User: How does this starting minibinder sit on its target, a DUF2218 domain-containing protein?

Target: MFARPADFCSRSSCSPPLIRVLFMLQSETQVDTPLAKSYLFKLCKHFARKIRVEFDETTGLAYFPYGTCHFTASATGLTFVLAASDDNQIEQLQQVIEHHLQLMRRAPDPALHWLP

Starting design: SRSYEEMLADPEFSAPGMPTLADMVDFQDDREEHDEFMRVLERSAAAGDERARRFLEENREMLAERRRELQ

Structure prediction before any mutation:
Amino acid sequence: MFARPADFCSRSSCSPPLIRVLFMLQSETQVDTPLAKSYLFKLCKHFARKIRVEFDETTGLAYFPYGTCHFTASATGLTFVLAASDDNQIEQLQQVIEHHLQLMRRAPDPALHWLP
Amino acid sequence: SRSYEEMLADPEFSAPGMPTLADMVDFQDDREEHDEFMRVLERSAAAGDERARRFLEENREMLAERRRELQ
């Protein structure tokens, strides 16, 4: 009867009001490369041996036990969006991505800047 | 980009959750890259690196098959 508007919506952004998204943090980075589709395929095929991954030519979604990674490939780069419940899990996903990118020896970006 | 020598020497690459030696093989694109990795791995094993030695011993057939598959 006494419904309250989303008390957790303290930011000016259009963040989702749904309760299930209140516990997810996000972080994003991009790697500039003309090989983004090739790298998306290698990463998704690799992770699919270990966890659930859904992907096509330009997008991918990997379901880690501690969060998710969304991949988007364009002609100019590969974008990673991480989602997890806390900062430690976000950092774990960041480390996984960064270290697997180091295995892309032809054109890795040596410095990633993760955005909140 | 980091060389295989740098990756194998970095204690962070030995940490849980990091790419394994098998993962490094999986990301190789051609025989030149594979052979570079094998030279570094064999040198590390000869120098007393037990992780490298065990990997070579336990994965001999997989490594040979992988080399045949690569261009």

Model: All structures and binding outcomes here are computed, not measured. The binder's Phe27 nestles among target Leu43, His46, His100, Leu103 and Met104, while its Met7, Phe13, Met18 and Pro19 line the target helix running through Gln95 to Leu103. Binder Asp23, Asp26 and Asp29 pair with target Lys50, Arg49 and Lys42 respectively, and binder Tyr4, Glu33 and Glu36 surround target Arg105. Each candidate is judged against the parent, the best design so far.

User: Weaker or stronger: the binder with Met18 to Glu, Asp26 to Glu and Phe27 to His?

Model: Much weaker, by prediction, with no reliable placement. Met18 and Phe27 supply nonpolar packing that polar replacements may not sustain, but the three effects cannot be separated.

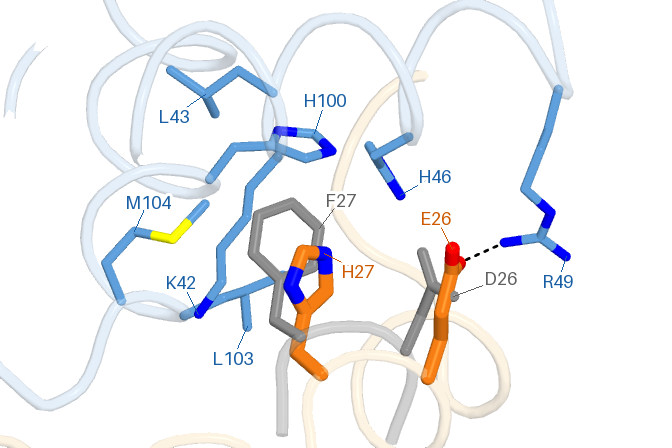
Phe27 to His and Asp26 to Glu near target His46, Arg49 and Leu103, with old side chains gray, new ones orange and target residues blue. Dashes in these pictures mark polar contacts in a single prediction; only those that persist from model to model count as bonds in the text.

User: If we swap Tyr4 to Glu, does the binder hold on any differently?

Model: Yes, its predicted hold drops sharply. Tyr4 lies against target Arg105, and with Glu no clear pose emerges. Although an acid could pair with arginine, the ring's broad face probably matters more here.

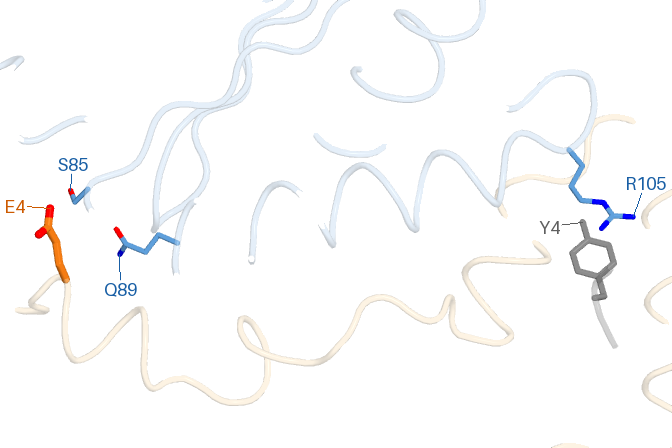
Tyr4 to Glu, overlaid on the parent's pose, with target Ser85, Gln89 and Arg105.

User: Compare Asp29 to Gly with the parent: which binds more tightly?

Model: The parent is predicted to. Loop residue Asp29 forms salt bridges with target Lys42 and Arg106, whereas Gly only grazes Lys42. Binder Glu33 also loses its bridge to target Arg105, so lost charge pairing is the likely cost.

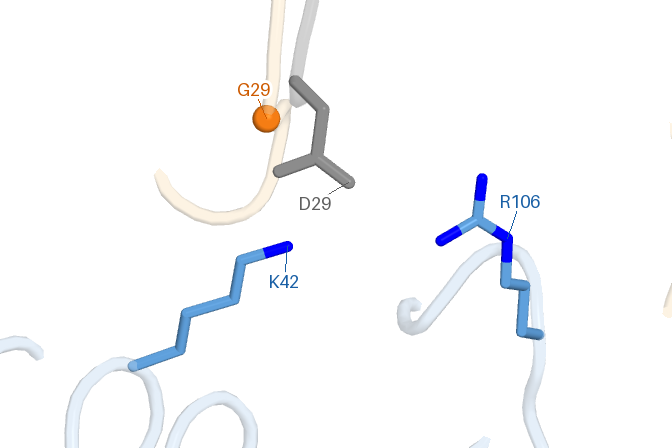
Asp29 to Gly beside target Lys42 and Arg106.

User: Weaker or stronger: Met7 to Ile, Met18 to Gly and Asp23 to Glu?

Model: Far weaker in the model, which cannot place this candidate confidently. The parent's methionines cover target Gln95, His99, Gln102 and Leu103, and its Asp23 pairs with target Lys50. Altered packing or the longer acid could be responsible.

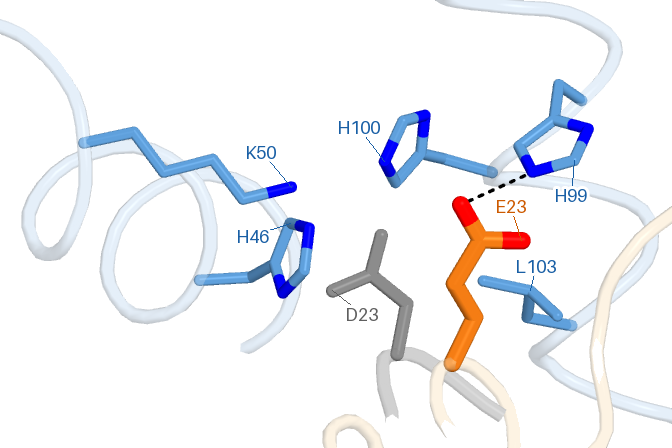
Asp23 to Glu near target His46, Lys50 and His100.

User: Do Phe13 to Val, Asp26 to Lys and Glu33 to Pro change the hold?

Model: Yes, it is predicted to loosen greatly, leaving the pose uncertain. Val removes a ring from target His99 and Gln102, Lys puts positive charge by target Arg49, and Pro replaces an acid paired with target Arg105 and may kink binder helix 3. Any could contribute.

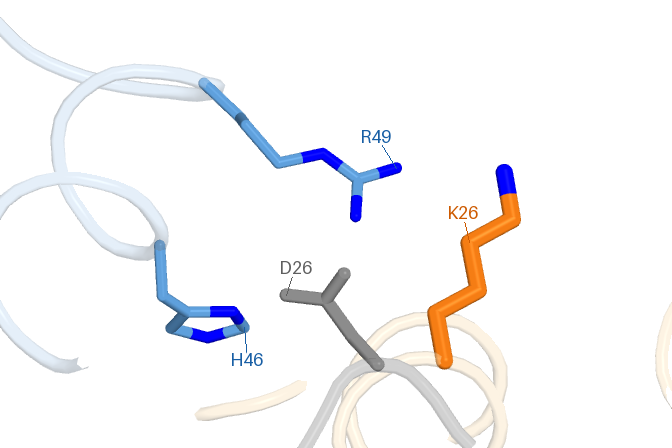
Asp26 to Lys beside target His46 and Arg49.

User: Which binds more tightly, the parent or the candidate with Tyr4 to Ser, Asp26 to Leu and Glu36 to Arg?

Model: The parent, by a wide computed margin. The candidate has no dependable pose. It gives up a ring and an acid at target Arg105 and an acid at target Arg49, plausibly a poor match for those positive groups.

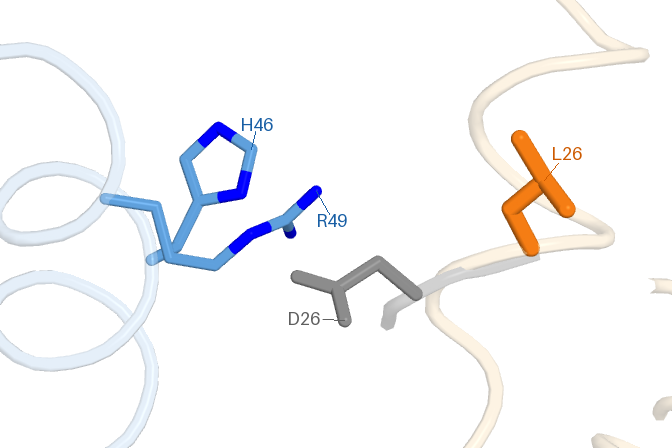
Asp26 to Leu, overlaid on the parent's pose, with target His46 and Arg49.

User: Weaker or stronger: Glu33 to Asp?

Model: Neither, as predicted, so the parent stays. The shorter acid on helix 3 still bridges to target Arg105 and also rests against it, suggesting that either length serves.

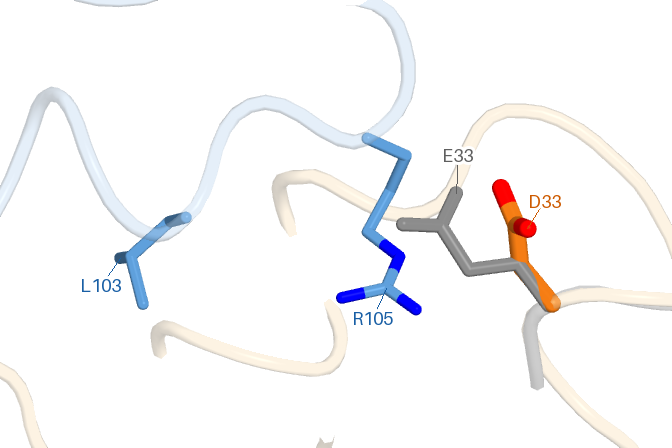
Glu33 to Asp near target Leu103 and Arg105.

User: If we swap only Met18 to Gly, does the hold change?

Model: Yes, the modelled hold weakens. Met18 leans on target Gln95 and His99, while Gly makes no lasting contact. Binder Phe13 and Pro19 also lose touch with target His99 and His100 respectively, so the methionine may help organize this loop.

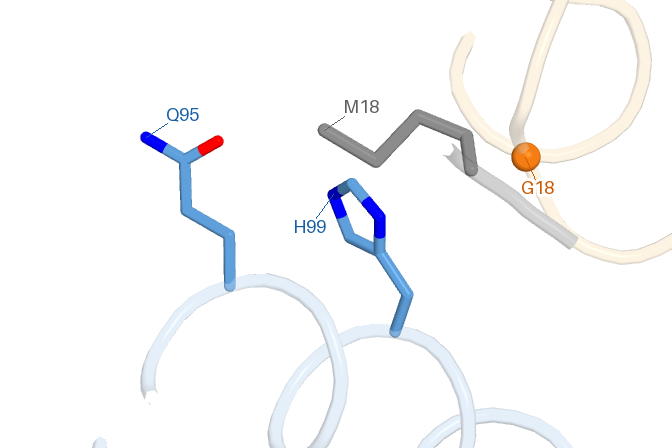
Met18 to Gly beside target Gln95 and His99.

User: Compare Asp23 to His with the parent: which is tighter?

Model: The parent is predicted to be far tighter. Asp23, on helix 2, touches target His46 and pairs with target Lys50. With His the placement is unresolved, perhaps because a bulkier, mostly neutral ring cannot replace that salt bridge.

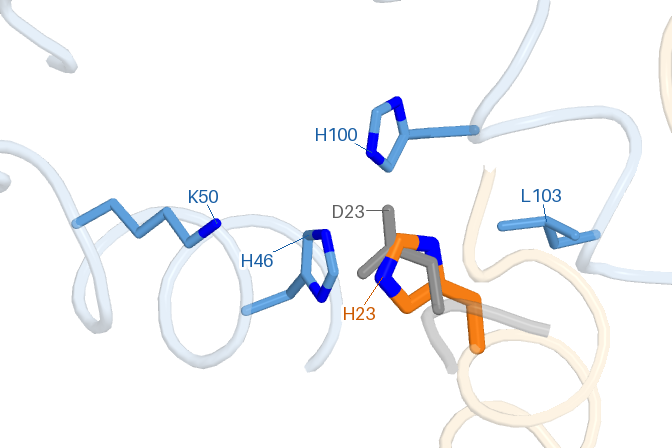
Asp23 to His near target His46, Lys50, His100 and Leu103.

User: Weaker or stronger: Pro19 to Tyr, Asp23 to Tyr and Glu36 to Asp?

Model: Much weaker, computationally, with no convincing pose. Tyrosines may crowd the area where binder Pro19 meets target His99, His100 and Leu103, and target Lys50 loses its partner. The effect of shortening the acid at target Arg105 is not isolated.

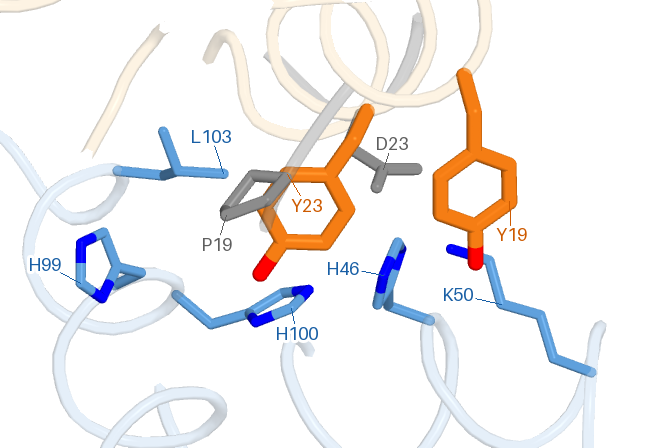
Asp23 to Tyr and Pro19 to Tyr, overlaid on the parent's pose, near target Lys50, His99 and His100.

User: With Met7 to Trp, Pro19 to Leu and Asp26 to Tyr, does the binder hold differently?

Model: Yes, it is expected to hold far less well, and its position is unclear. Larger side chains may fit poorly around target Leu103, the loop loses proline's rigidity, and Tyr cannot form the salt bridge to target Arg49.

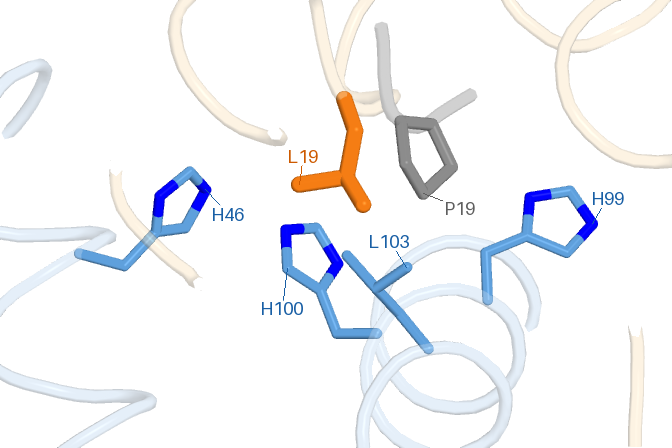
Pro19 to Leu near target His99, His100 and Leu103.

User: Which is tighter, the parent or the candidate with Ala15 to Lys, Ser44 to Arg and Arg54 to Glu?

Model: The candidate, by a large predicted margin, and it becomes the parent. These positions, in a loop, helix 3 and helix 4, have no stable contact with the target before or after. Some interactions even disappear, including binder Glu33's bridge to target Arg105, so the contacts do not explain the gain, and no single replacement earns the credit.

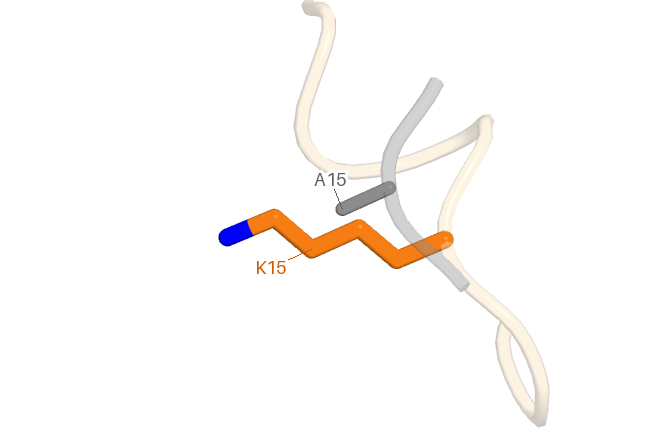
Ala15 to Lys, with no target residue close enough to draw.

User: Weaker or stronger: Pro19 to Arg?

Model: Far weaker, by prediction. Pro19 fits against target His99, His100 and Leu103, whereas Arg brings its positive charge close to target Lys50. Repulsion and lost packing are both plausible causes.

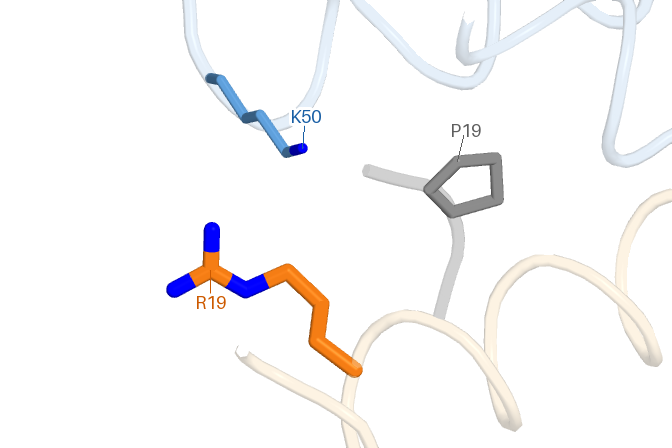
Pro19 to Arg near target Lys50, with the parent overlaid on the new pose.

User: If we swap in Met7 to Asp, Asp23 to Tyr and Phe27 to Tyr, does the hold change?

Model: Yes, the computed hold falls steeply, and the binder shifts. Both tyrosines find packing, and binder Tyr27 hydrogen-bonds to target His100. That apparently fails to offset losses such as Asp23's bridge to target Lys50 and Met7's contact with target Gln102.

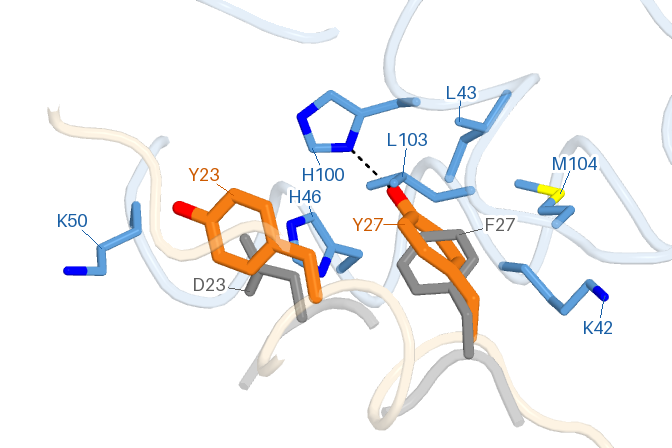
Phe27 to Tyr and Asp23 to Tyr among target His46, Lys50, His100 and Leu103.

User: Compare Gly17 to Asn with the parent: which binds more tightly?

Model: The parent, by far, in the model. Gly17 skims target Val96 and His100, and Asn only brushes target Gln92, Gln95 and Val96, so these contacts explain little. Binder Met18 does leave target Val96, hinting that the loop needs glycine's backbone freedom.

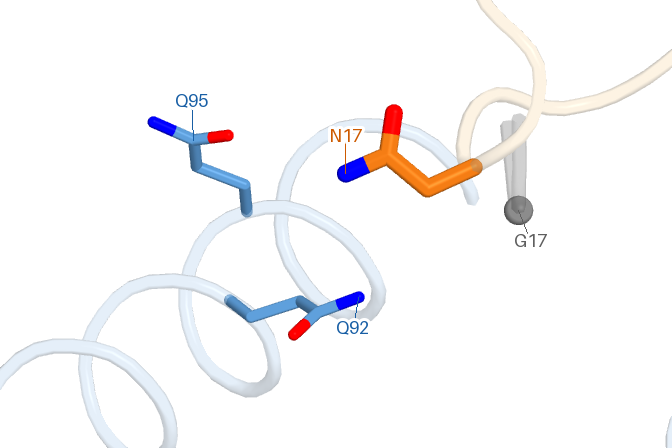
Gly17 to Asn near target Gln92 and Gln95.

User: Weaker or stronger: Ser1 to Tyr, Met18 to Asn and Phe27 to Ser?

Model: Much weaker, as modelled, and the binder sits differently. Its Tyr1 meets target Phe55 through Glu57, its Asn18 meets target Lys37, and its Ser27 meets target Phe41 and Lys45. Removing the nonpolar Met and Phe may release it from the original site.

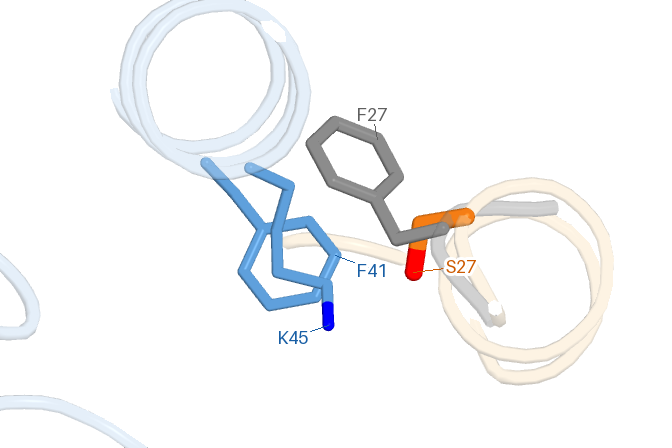
Phe27 to Ser near target Phe41 and Lys45, with the parent overlaid on the new pose.

User: Does swapping Asp26 to His alter the hold?

Model: Yes, a large loss is predicted. Asp26, on helix 2, forms a salt bridge with target Arg49, while His makes only glancing contact with target Lys42. This single replacement suggests that the negative charge matters.

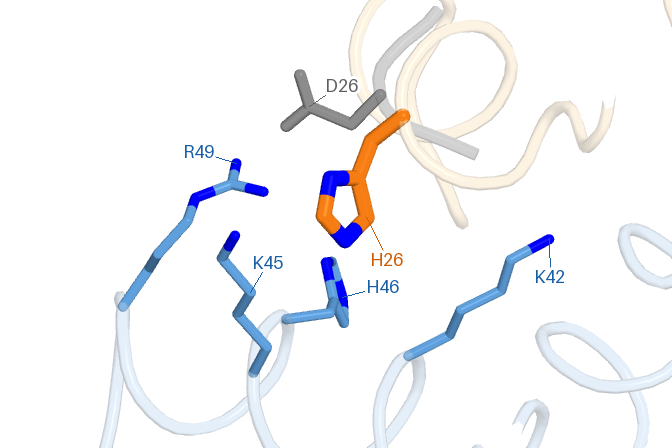
Asp26 to His near target Lys42, His46 and Arg49.

User: Compare Glu12 to Ser with the parent: which is tighter?

Model: The candidate is predicted to be, and it becomes the parent. Glu12 rests against target His99, whereas Ser hydrogen-bonds to it, so a short hydroxyl may suit this loop position better. Binder Met24 and Glu33 also gain packing on target Leu103 and Arg105 respectively.

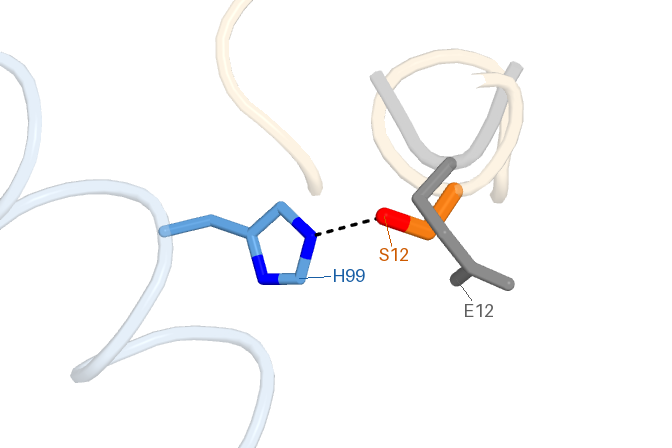
Glu12 to Ser beside target His99.

User: Weaker or stronger: Met18 to His?

Model: Far weaker, by prediction. Met18 spans target Gln95, Val96 and His99, but His engages only His99. Its new hydrogen bond there seems a poor trade for the reach of a flexible nonpolar chain.

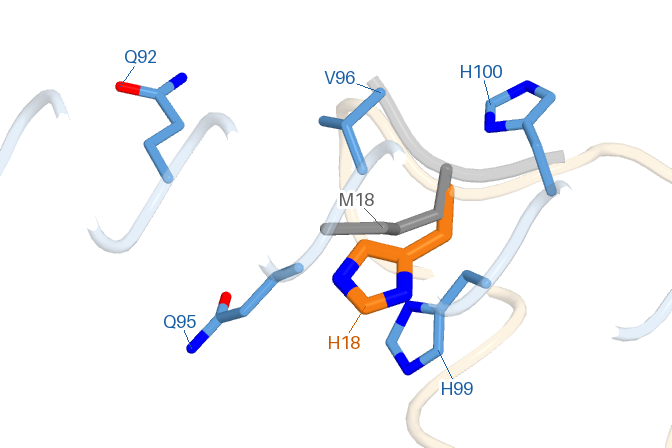
Met18 to His near target Gln95, Val96 and His99.

User: Which design is best overall?

Model: The one carrying Glu12 to Ser, Ala15 to Lys, Ser44 to Arg and Arg54 to Glu. It is predicted to bind far better than the start, with a confidently modelled interface.

Final design: SRSYEEMLADPSFSKPGMPTLADMVDFQDDREEHDEFMRVLERRAAAGDERAREFLEENREMLAERRRELQ

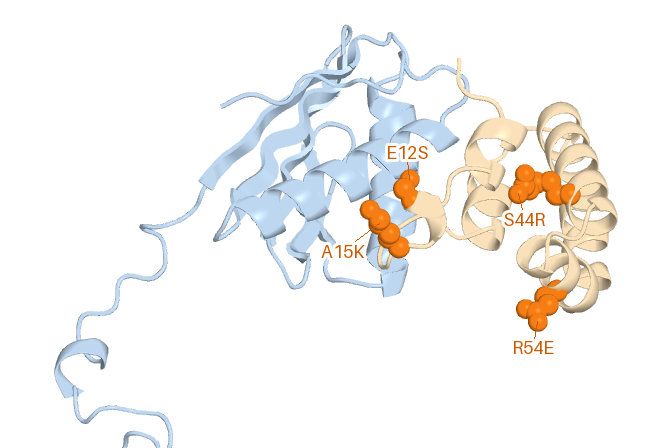
The final complex, with the target pale blue, the binder pale orange and side chains that differ from the start as orange spheres.

User: What does this target want from a binder?

Model: The predictions favor nonpolar packing bordered by acids. In the binder's loop, they prefer Met18 across target Gln95, Val96 and His99, compact Pro19 against target His99, His100 and Leu103, Gly at 17, and a small hydrogen-bonding Ser12 at target His99. Binder Phe27 sits centrally against target Leu43, His46, Leu103 and Met104, though its role, like those of binder Met7 and Phe13, is never tested alone.

Around that patch, they favor binder Asp23, Asp26 and Asp29 facing target Lys50, Arg49 and Lys42. Target Arg105 appears to suit the binder's aromatic Tyr4 with acids nearby, and either Glu or Asp serves at 33. Away from the interface, binder Lys15, Arg44 and Glu54 are favored as a set.

The predictions argue against removing those aspartates, placing positive charge near target Lys50, or trading broad packing for a polar side chain, even one that gains a hydrogen bond.